Designing a minibinder against a Pseudomonadota oxidoreductase

The binder covers an exposed strand of this oxidoreductase and the largely hydrophobic helical surfaces on either side of it. The 91-residue starting design pairs its third strand with the target's strand, lays its helix along one flank, and rests its second strand on the other.

Target: MSCLPDGGRIINLSLGFATRPAPVAAMYSMAKASINTLTHALALELGPRRITVNAVAPGWTRTDMNAAVRENAQLVQAIEADTAPGRFGEPEDIASVVAFLASEEGRWVTGQVVEASGGHKL

Starting design: DDEKFSVFGIKFKVKGDDGVVIIVSPVDDGTLVIDVFALKSRKDKKNIVPKLIEDYRPFIIFNNIKSITIRPNLIDDDDDDDDVIVIPISP

A model of the two together, with the target as the first chain:
């Protein structure tokens, strides 16, 4: 029954702009809420086995999936203006958060949705 | 050394000393991609897969997931074992 080794990590990548060229607002919100809710529930279930369960929600990140969006200068400017550092994220900005959550240093973080978004639309 | 896994063009460095690391990525085509790192053997994959499907069933149903793709990344192995598991989701 307990097939997962103790001390493991589950990291859900939450849906966001990094996964779609443009979100469909209601469906995006519902899909995001569903993975976040599952993250919380699994963290409670697996916590006694020292397994952490978290979600990472990327913001706008320079990926091939949004290359067409990034050709629109006005849209790029709007996105950058809504992001606190004033820039798109890089893939490494997301990867570092995932690596931290996967590491021993992340052992006390569970049940959380981490917005790795540069504060987009705070 | 570096693991050469990519989701959304993002490469992950995942080296777990004592635990399996699982990264779950919903994709726009209705696929749920599950990457399993620090897996010690293919037999461990056999034990993990049914549990993941059971735990993620509400998400699978709610989001109309059409298939699950599981990519094992074994310790000390290339990523070229053709062990990718594709599980179509029947209505």

All structures and effects described here are computed, with predicted complexes scored at the interface, and none is measured. Each candidate makes changes to the incumbent, the best binder so far.

1. K15P and G19R alter binder loop positions, and F59Y the helix. K15 has no steady contact, G19 grazes target G7 and G8, and F59 packs against target S34 and I35. The combination is expected to help and becomes the incumbent. P15 rests on target A102 and S103. R19 hydrogen-bonds to the target's G7 backbone and forms a salt bridge with E104, despite the nearby positive R9. Y59 keeps the old contacts. The new loop contacts plausibly explain the gain, though no change is isolated.

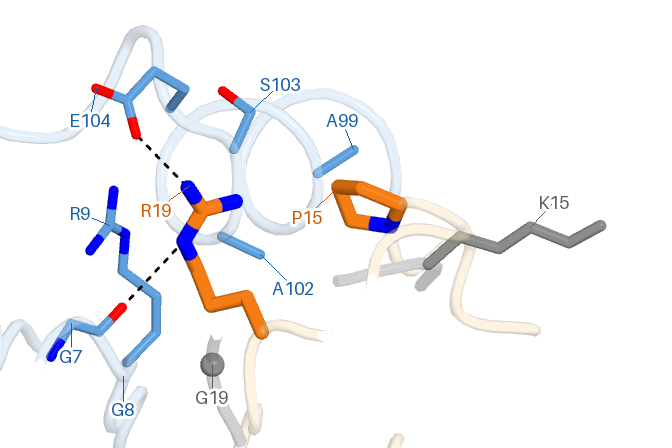
G19R and K15P near target G7, R9, A102, S103 and E104, with old side chains gray, new ones orange and target residues blue. Only one of the repeated predictions is pictured each time, with dashes for its possible hydrogen bonds; some don't hold up in repeat predictions, and the text doesn't count them.

2. V7I, V20L and N47A come together. Binder V7 has no steady contact, V20 touches target P5 and pairs backbones with R9, and N47 touches target C3. The set is predicted to be tolerated, and the incumbent stays. I7 only brushes target L13, A47 loses its contact, and L20 preserves the pairing, which needs no particular side chain.

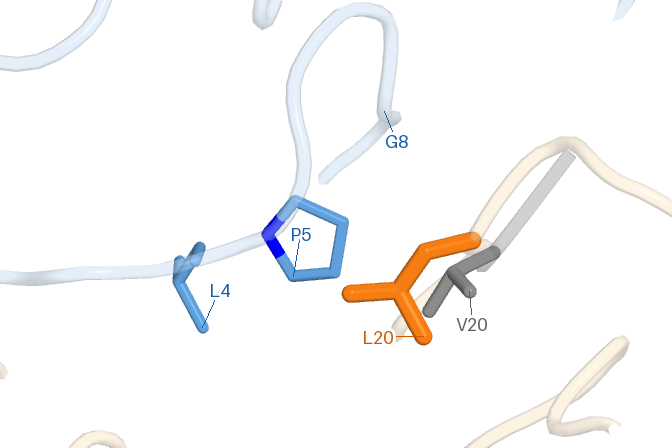
V20L beside target L4, P5 and G8.

3. I23S and P26N alter the pairing strand, and Y59S the helix. I23 packs against target L13, P26 skims L13 and L15, and Y59 covers S34 and I35. This candidate is far less likely to bind, by the model, and is dropped. No reliable pose emerges. Making three nonpolar contact sites polar probably removes too much buried surface.

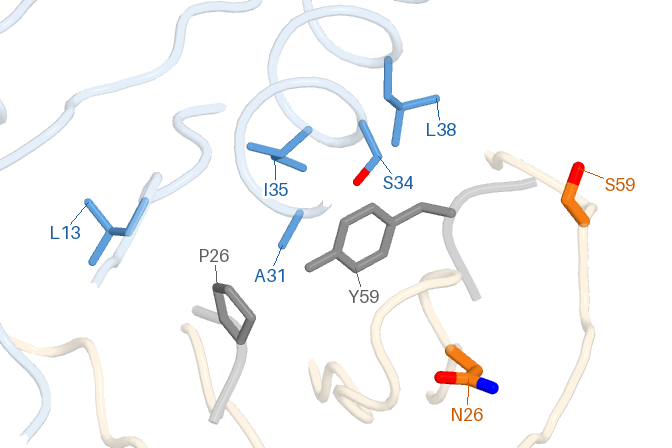
Y59S and P26N, laid onto the earlier design's pose, near target L13, S34, I35 and L38.

4. D55L replaces a helix aspartate lying against target L42 and close to the negative E45. The change is computed to be favorable and joins the incumbent. L55 still contacts L42, although binder K51 loses its salt bridge to target E45. Leucine likely suits this hydrophobic neighbor better, while also removing a charge repulsion.

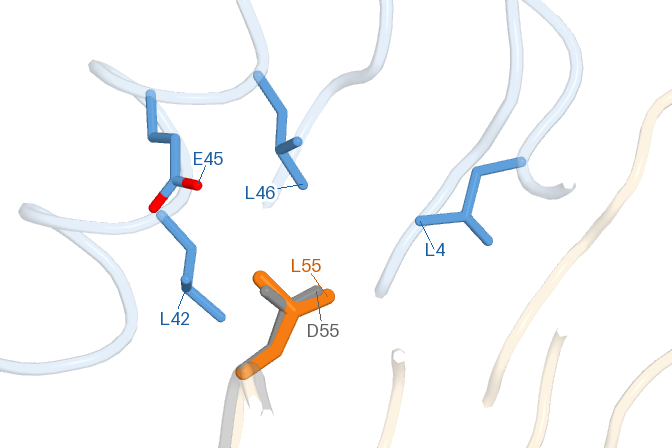
D55L among target L4, L42, E45 and L46.

5. F8M swaps a loop ring that rests on target L13 and L15. The score is about level, so F8 stays. Methionine keeps target L15 and trades L13 for M65, apparently exchanging one hydrophobic contact for another.

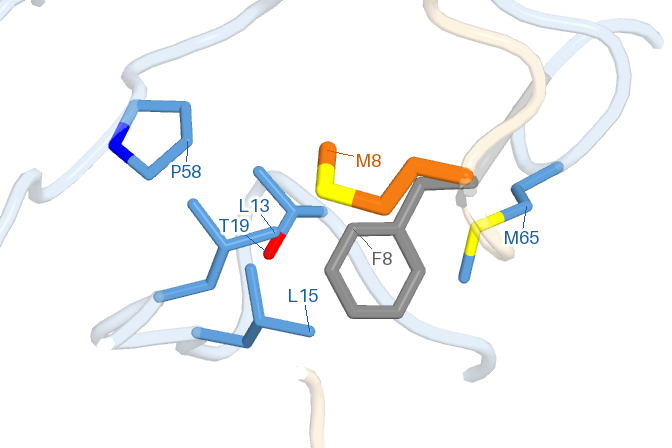
F8M near target L13, L15 and M65.

6. K51R replaces a helix lysine packed against target M1, C3 and L4. The change is predicted to be neutral and is not kept. R51 has no steady contact, suggesting that this grip on the target's N-terminus adds little.

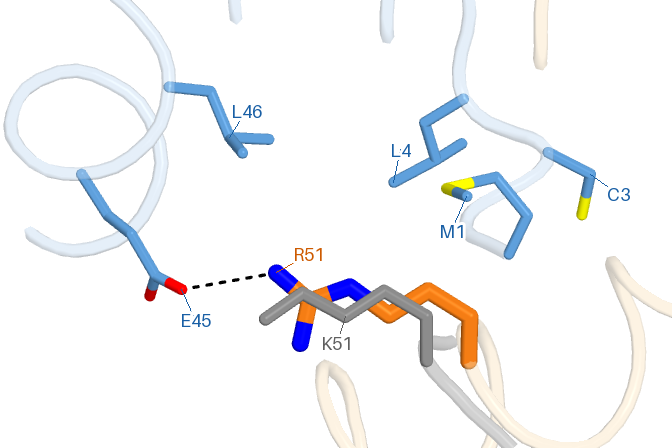
K51R near target M1, C3, L4 and E45.

7. L55N puts an amide in place of the leucine touching target L42. It is expected to hurt, and leucine remains. N55 still reaches L42, while binder D28 loses its distant salt bridge to target R20. Since asparagine is uncharged too, leucine's advantage probably involves hydrophobic packing as well as relief of repulsion.

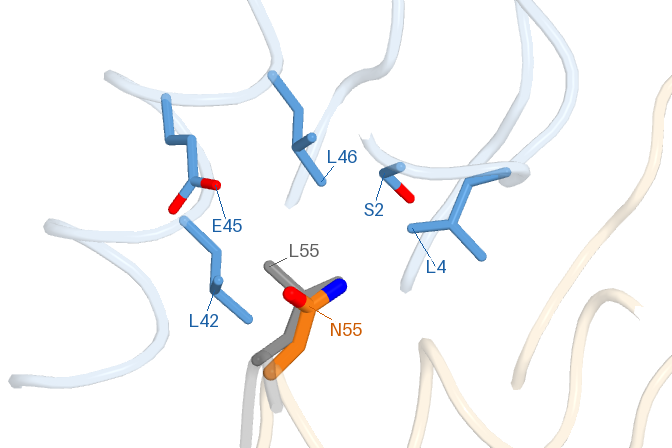
L55N beside target L4, L42 and E45.

8. R19K, D28E and Y59F alter the binder's salt bridges to target E104 and R20 and its ring on S34 and I35, respectively. The model finds binding about equally likely, and the incumbent stands. Both bridges and the ring's packing survive, though K19 lacks the hydrogen bond to target G7. That bond and the tyrosine hydroxyl both appear dispensable.

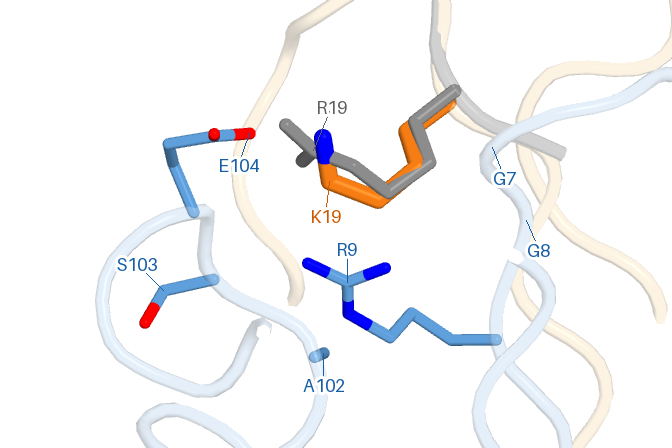
R19K near target G7, R9 and E104.

9. G9N, V24L and Y59D are combined. Loop residue G9 grazes target T63 and M65, strand residue V24 pairs with target I11 and L13 and touches N12, and Y59 covers S34 and I35. The candidate is inferior by the score and is discarded. N9 hydrogen-bonds to target D64 and L24 retains the pairing, but D59 has no steady contact, and binder I48 and Y56 lose target L4 and L42. A charge facing target I35 is a plausible cause, though not isolated.

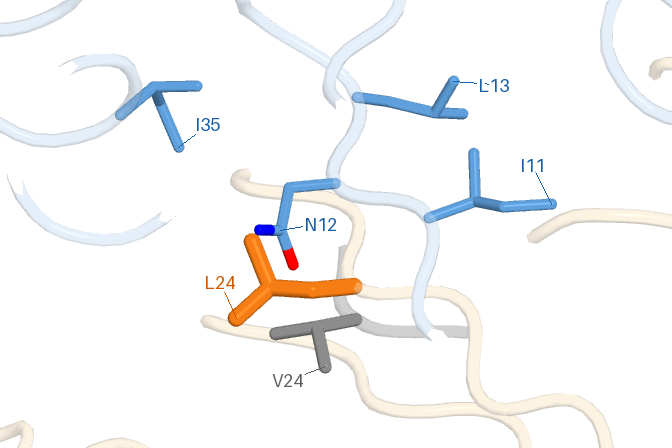
V24L beside target I11, N12, L13 and I35.

10. G16R adds a long side chain at a loop position with no steady target contact. It is predicted to be tolerated but is not adopted. The arginine finds no partner either, which likely explains the lack of effect.

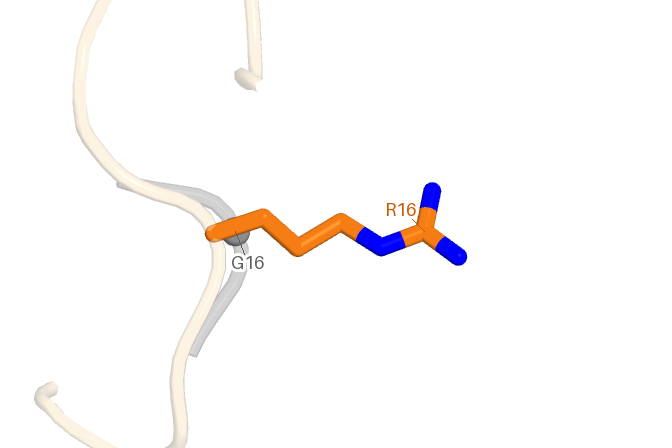
G16R, with no target residue close enough to draw.

11. D44S, Y59K and F62W all lie in the helix. D44 has no steady contact, Y59 covers target S34 and I35, and F62 packs against M30 and S34. The set is predicted to be severely damaging and is rejected. Neither S44 nor K59 holds a contact, W62 moves to target I35, and binder Y56 loses its packing on target N12. The charge at 59, the bulk at 62, or both may unseat the helix.

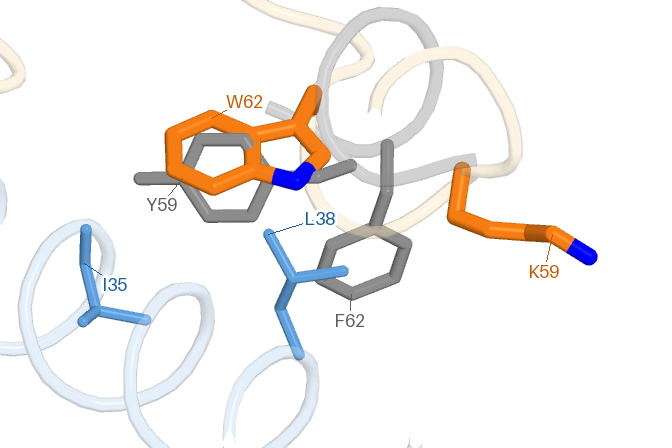
Y59K and F62W near target I35 and L38, with the old binder laid onto the new pose.

12. V21N comes with L55R and Y59F. Strand residue V21 packs against target R9 and A102, L55 against L42, and Y59 against S34 and I35. This candidate is computed to be strongly unfavorable, so the incumbent holds. N21 hydrogen-bonds to the target's R9 backbone but leaves A102, R55 forms a salt bridge with E45, and F59 keeps only I35. Y59F is tolerated in candidate 8, so suspicion falls on the two lost hydrophobic side chains, for which new polar bonds seem poor compensation.

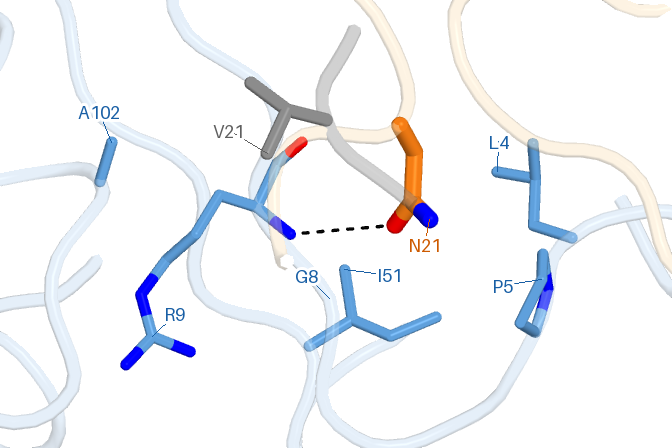
V21N near target G8, R9 and A102.

13. F12W enlarges a second-strand ring touching target L13, I94, A95 and V98. The change is computed to be neutral, and F12 is retained. Tryptophan keeps only A95 and V98, so its extra size appears to buy nothing.

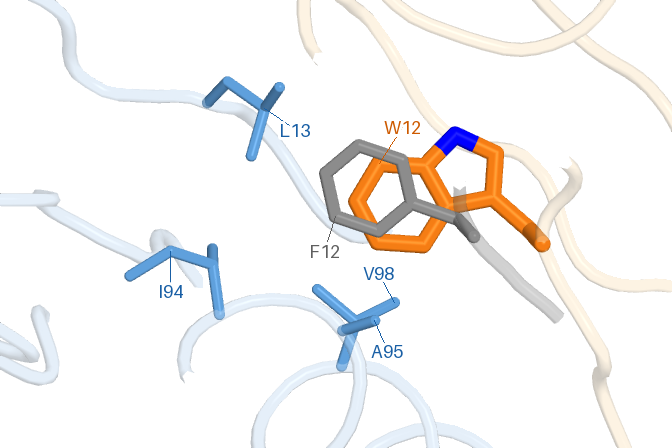
F12W against target L13, I94, A95 and V98.

14. Y59I replaces the ring on target S34 and I35 with a branched aliphatic group. It scores about the same and is not carried forward. I59 keeps both contacts and adds target L38. The site seems to want hydrophobic bulk, aromatic or otherwise.

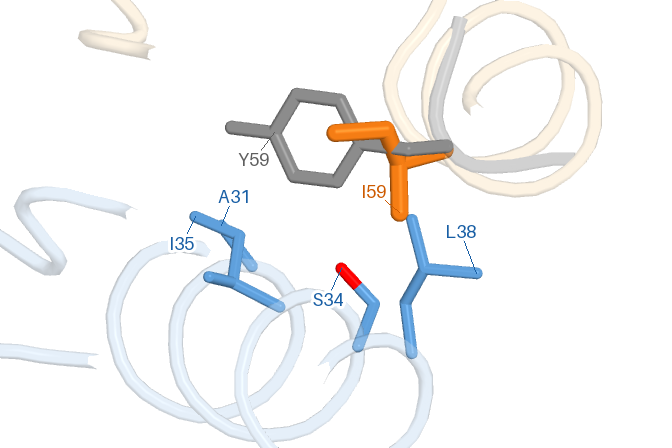
Y59I beside target S34, I35 and L38.

15. I10L, I22F and Y56I reshape three sites. Binder I10 touches target T63, P91 and I94, while I22 pairs with target R9 and I11 and touches target I10. Y56 hydrogen-bonds to target N12 and packs against N12, L38 and L42. The result is far inferior by the score and is set aside. L10 loses T63, F22 keeps its pairing and adds L4, and I56 retains only L38. Losing the tyrosine's reach and hydrogen bond is the likeliest cause, though the other changes may contribute.

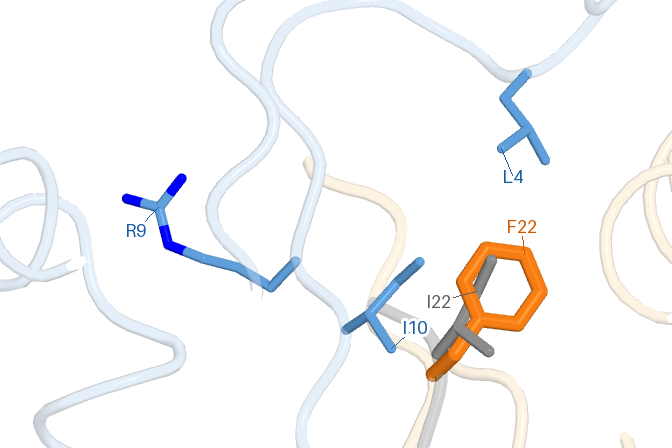
I22F near target L4, R9 and I10.

16. F8Y, K11R and I48T alter residues that respectively pack against target L13 and L15, graze A95, and touch L4. Together they are expected neither to help nor to hurt, leaving the incumbent unchanged. Y8 keeps only L13, while R11 and T48 repeat the old contacts. Binder L52 and L55 also reach target L4, perhaps offsetting the smaller threonine.

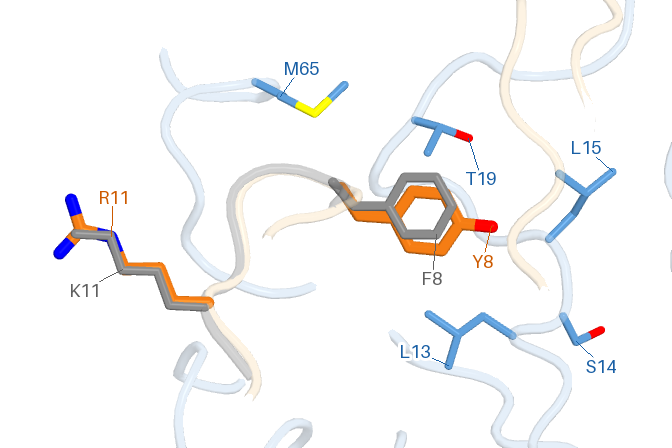
F8Y and K11R, with target L13, L15, T19 and M65.

17. R19Y, S25T and I48V are made together. R19 bonds to target G7 and E104, S25 grazes L13, and I48 touches L4. The set is predicted to be tolerated, and the incumbent is kept. Y19 packs against target G8 and R9 and hydrogen-bonds to the backbones of A102 and E104, apparently making up for the lost salt bridge. T25 only skims target L13 and L15, and V48 holds L4.

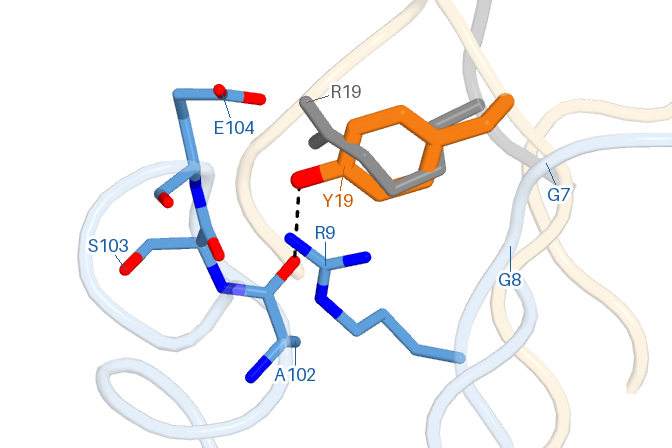
R19Y near target G8, R9, A102 and E104.

The best design is candidate 4, carrying K15P, G19R, D55L and F59Y. It has a confidently modelled interface and is more likely to bind than the start, by the model.

Final design: DDEKFSVFGIKFKVPGDDRVVIIVSPVDDGTLVIDVFALKSRKDKKNIVPKLIELYRPYIIFNNIKSITIRPNLIDDDDDDDDVIVIPISP

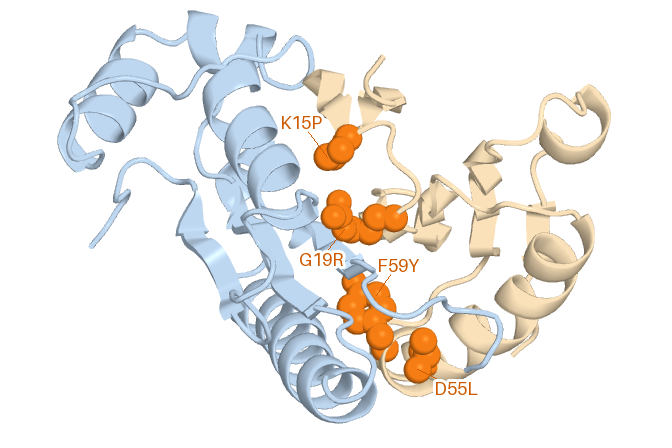
The final complex, with the target pale blue, the binder pale orange, and side chains that differ from the start as orange spheres.

The predictions favor a binder whose residues 20, 22 and 24 pair backbones with target R9, I11 and L13, flanked by hydrophobic side chains at binder 21 and 23. On one side, binder I10 and F12 cover the target's P91 to V98 patch. Nearby, they favor proline at binder 15 together with a long side chain at 19 that can bond near target E104, whether arginine, lysine or tyrosine.

On the helix, the clearest preference is leucine at binder 55 against target L42. The predictions also favor tyrosine, phenylalanine or isoleucine at 59 over target I35. Keeping Y56 on target N12 and F62 on target M30 looks prudent, though the evidence comes only from combined changes. Binder positions 8, 16, 48 and 51 accept the substitutions tried. The main thing to avoid is a small polar or charged side chain at 21, 23 or 59, or any polar one at 55, even when it offers a new hydrogen bond or salt bridge.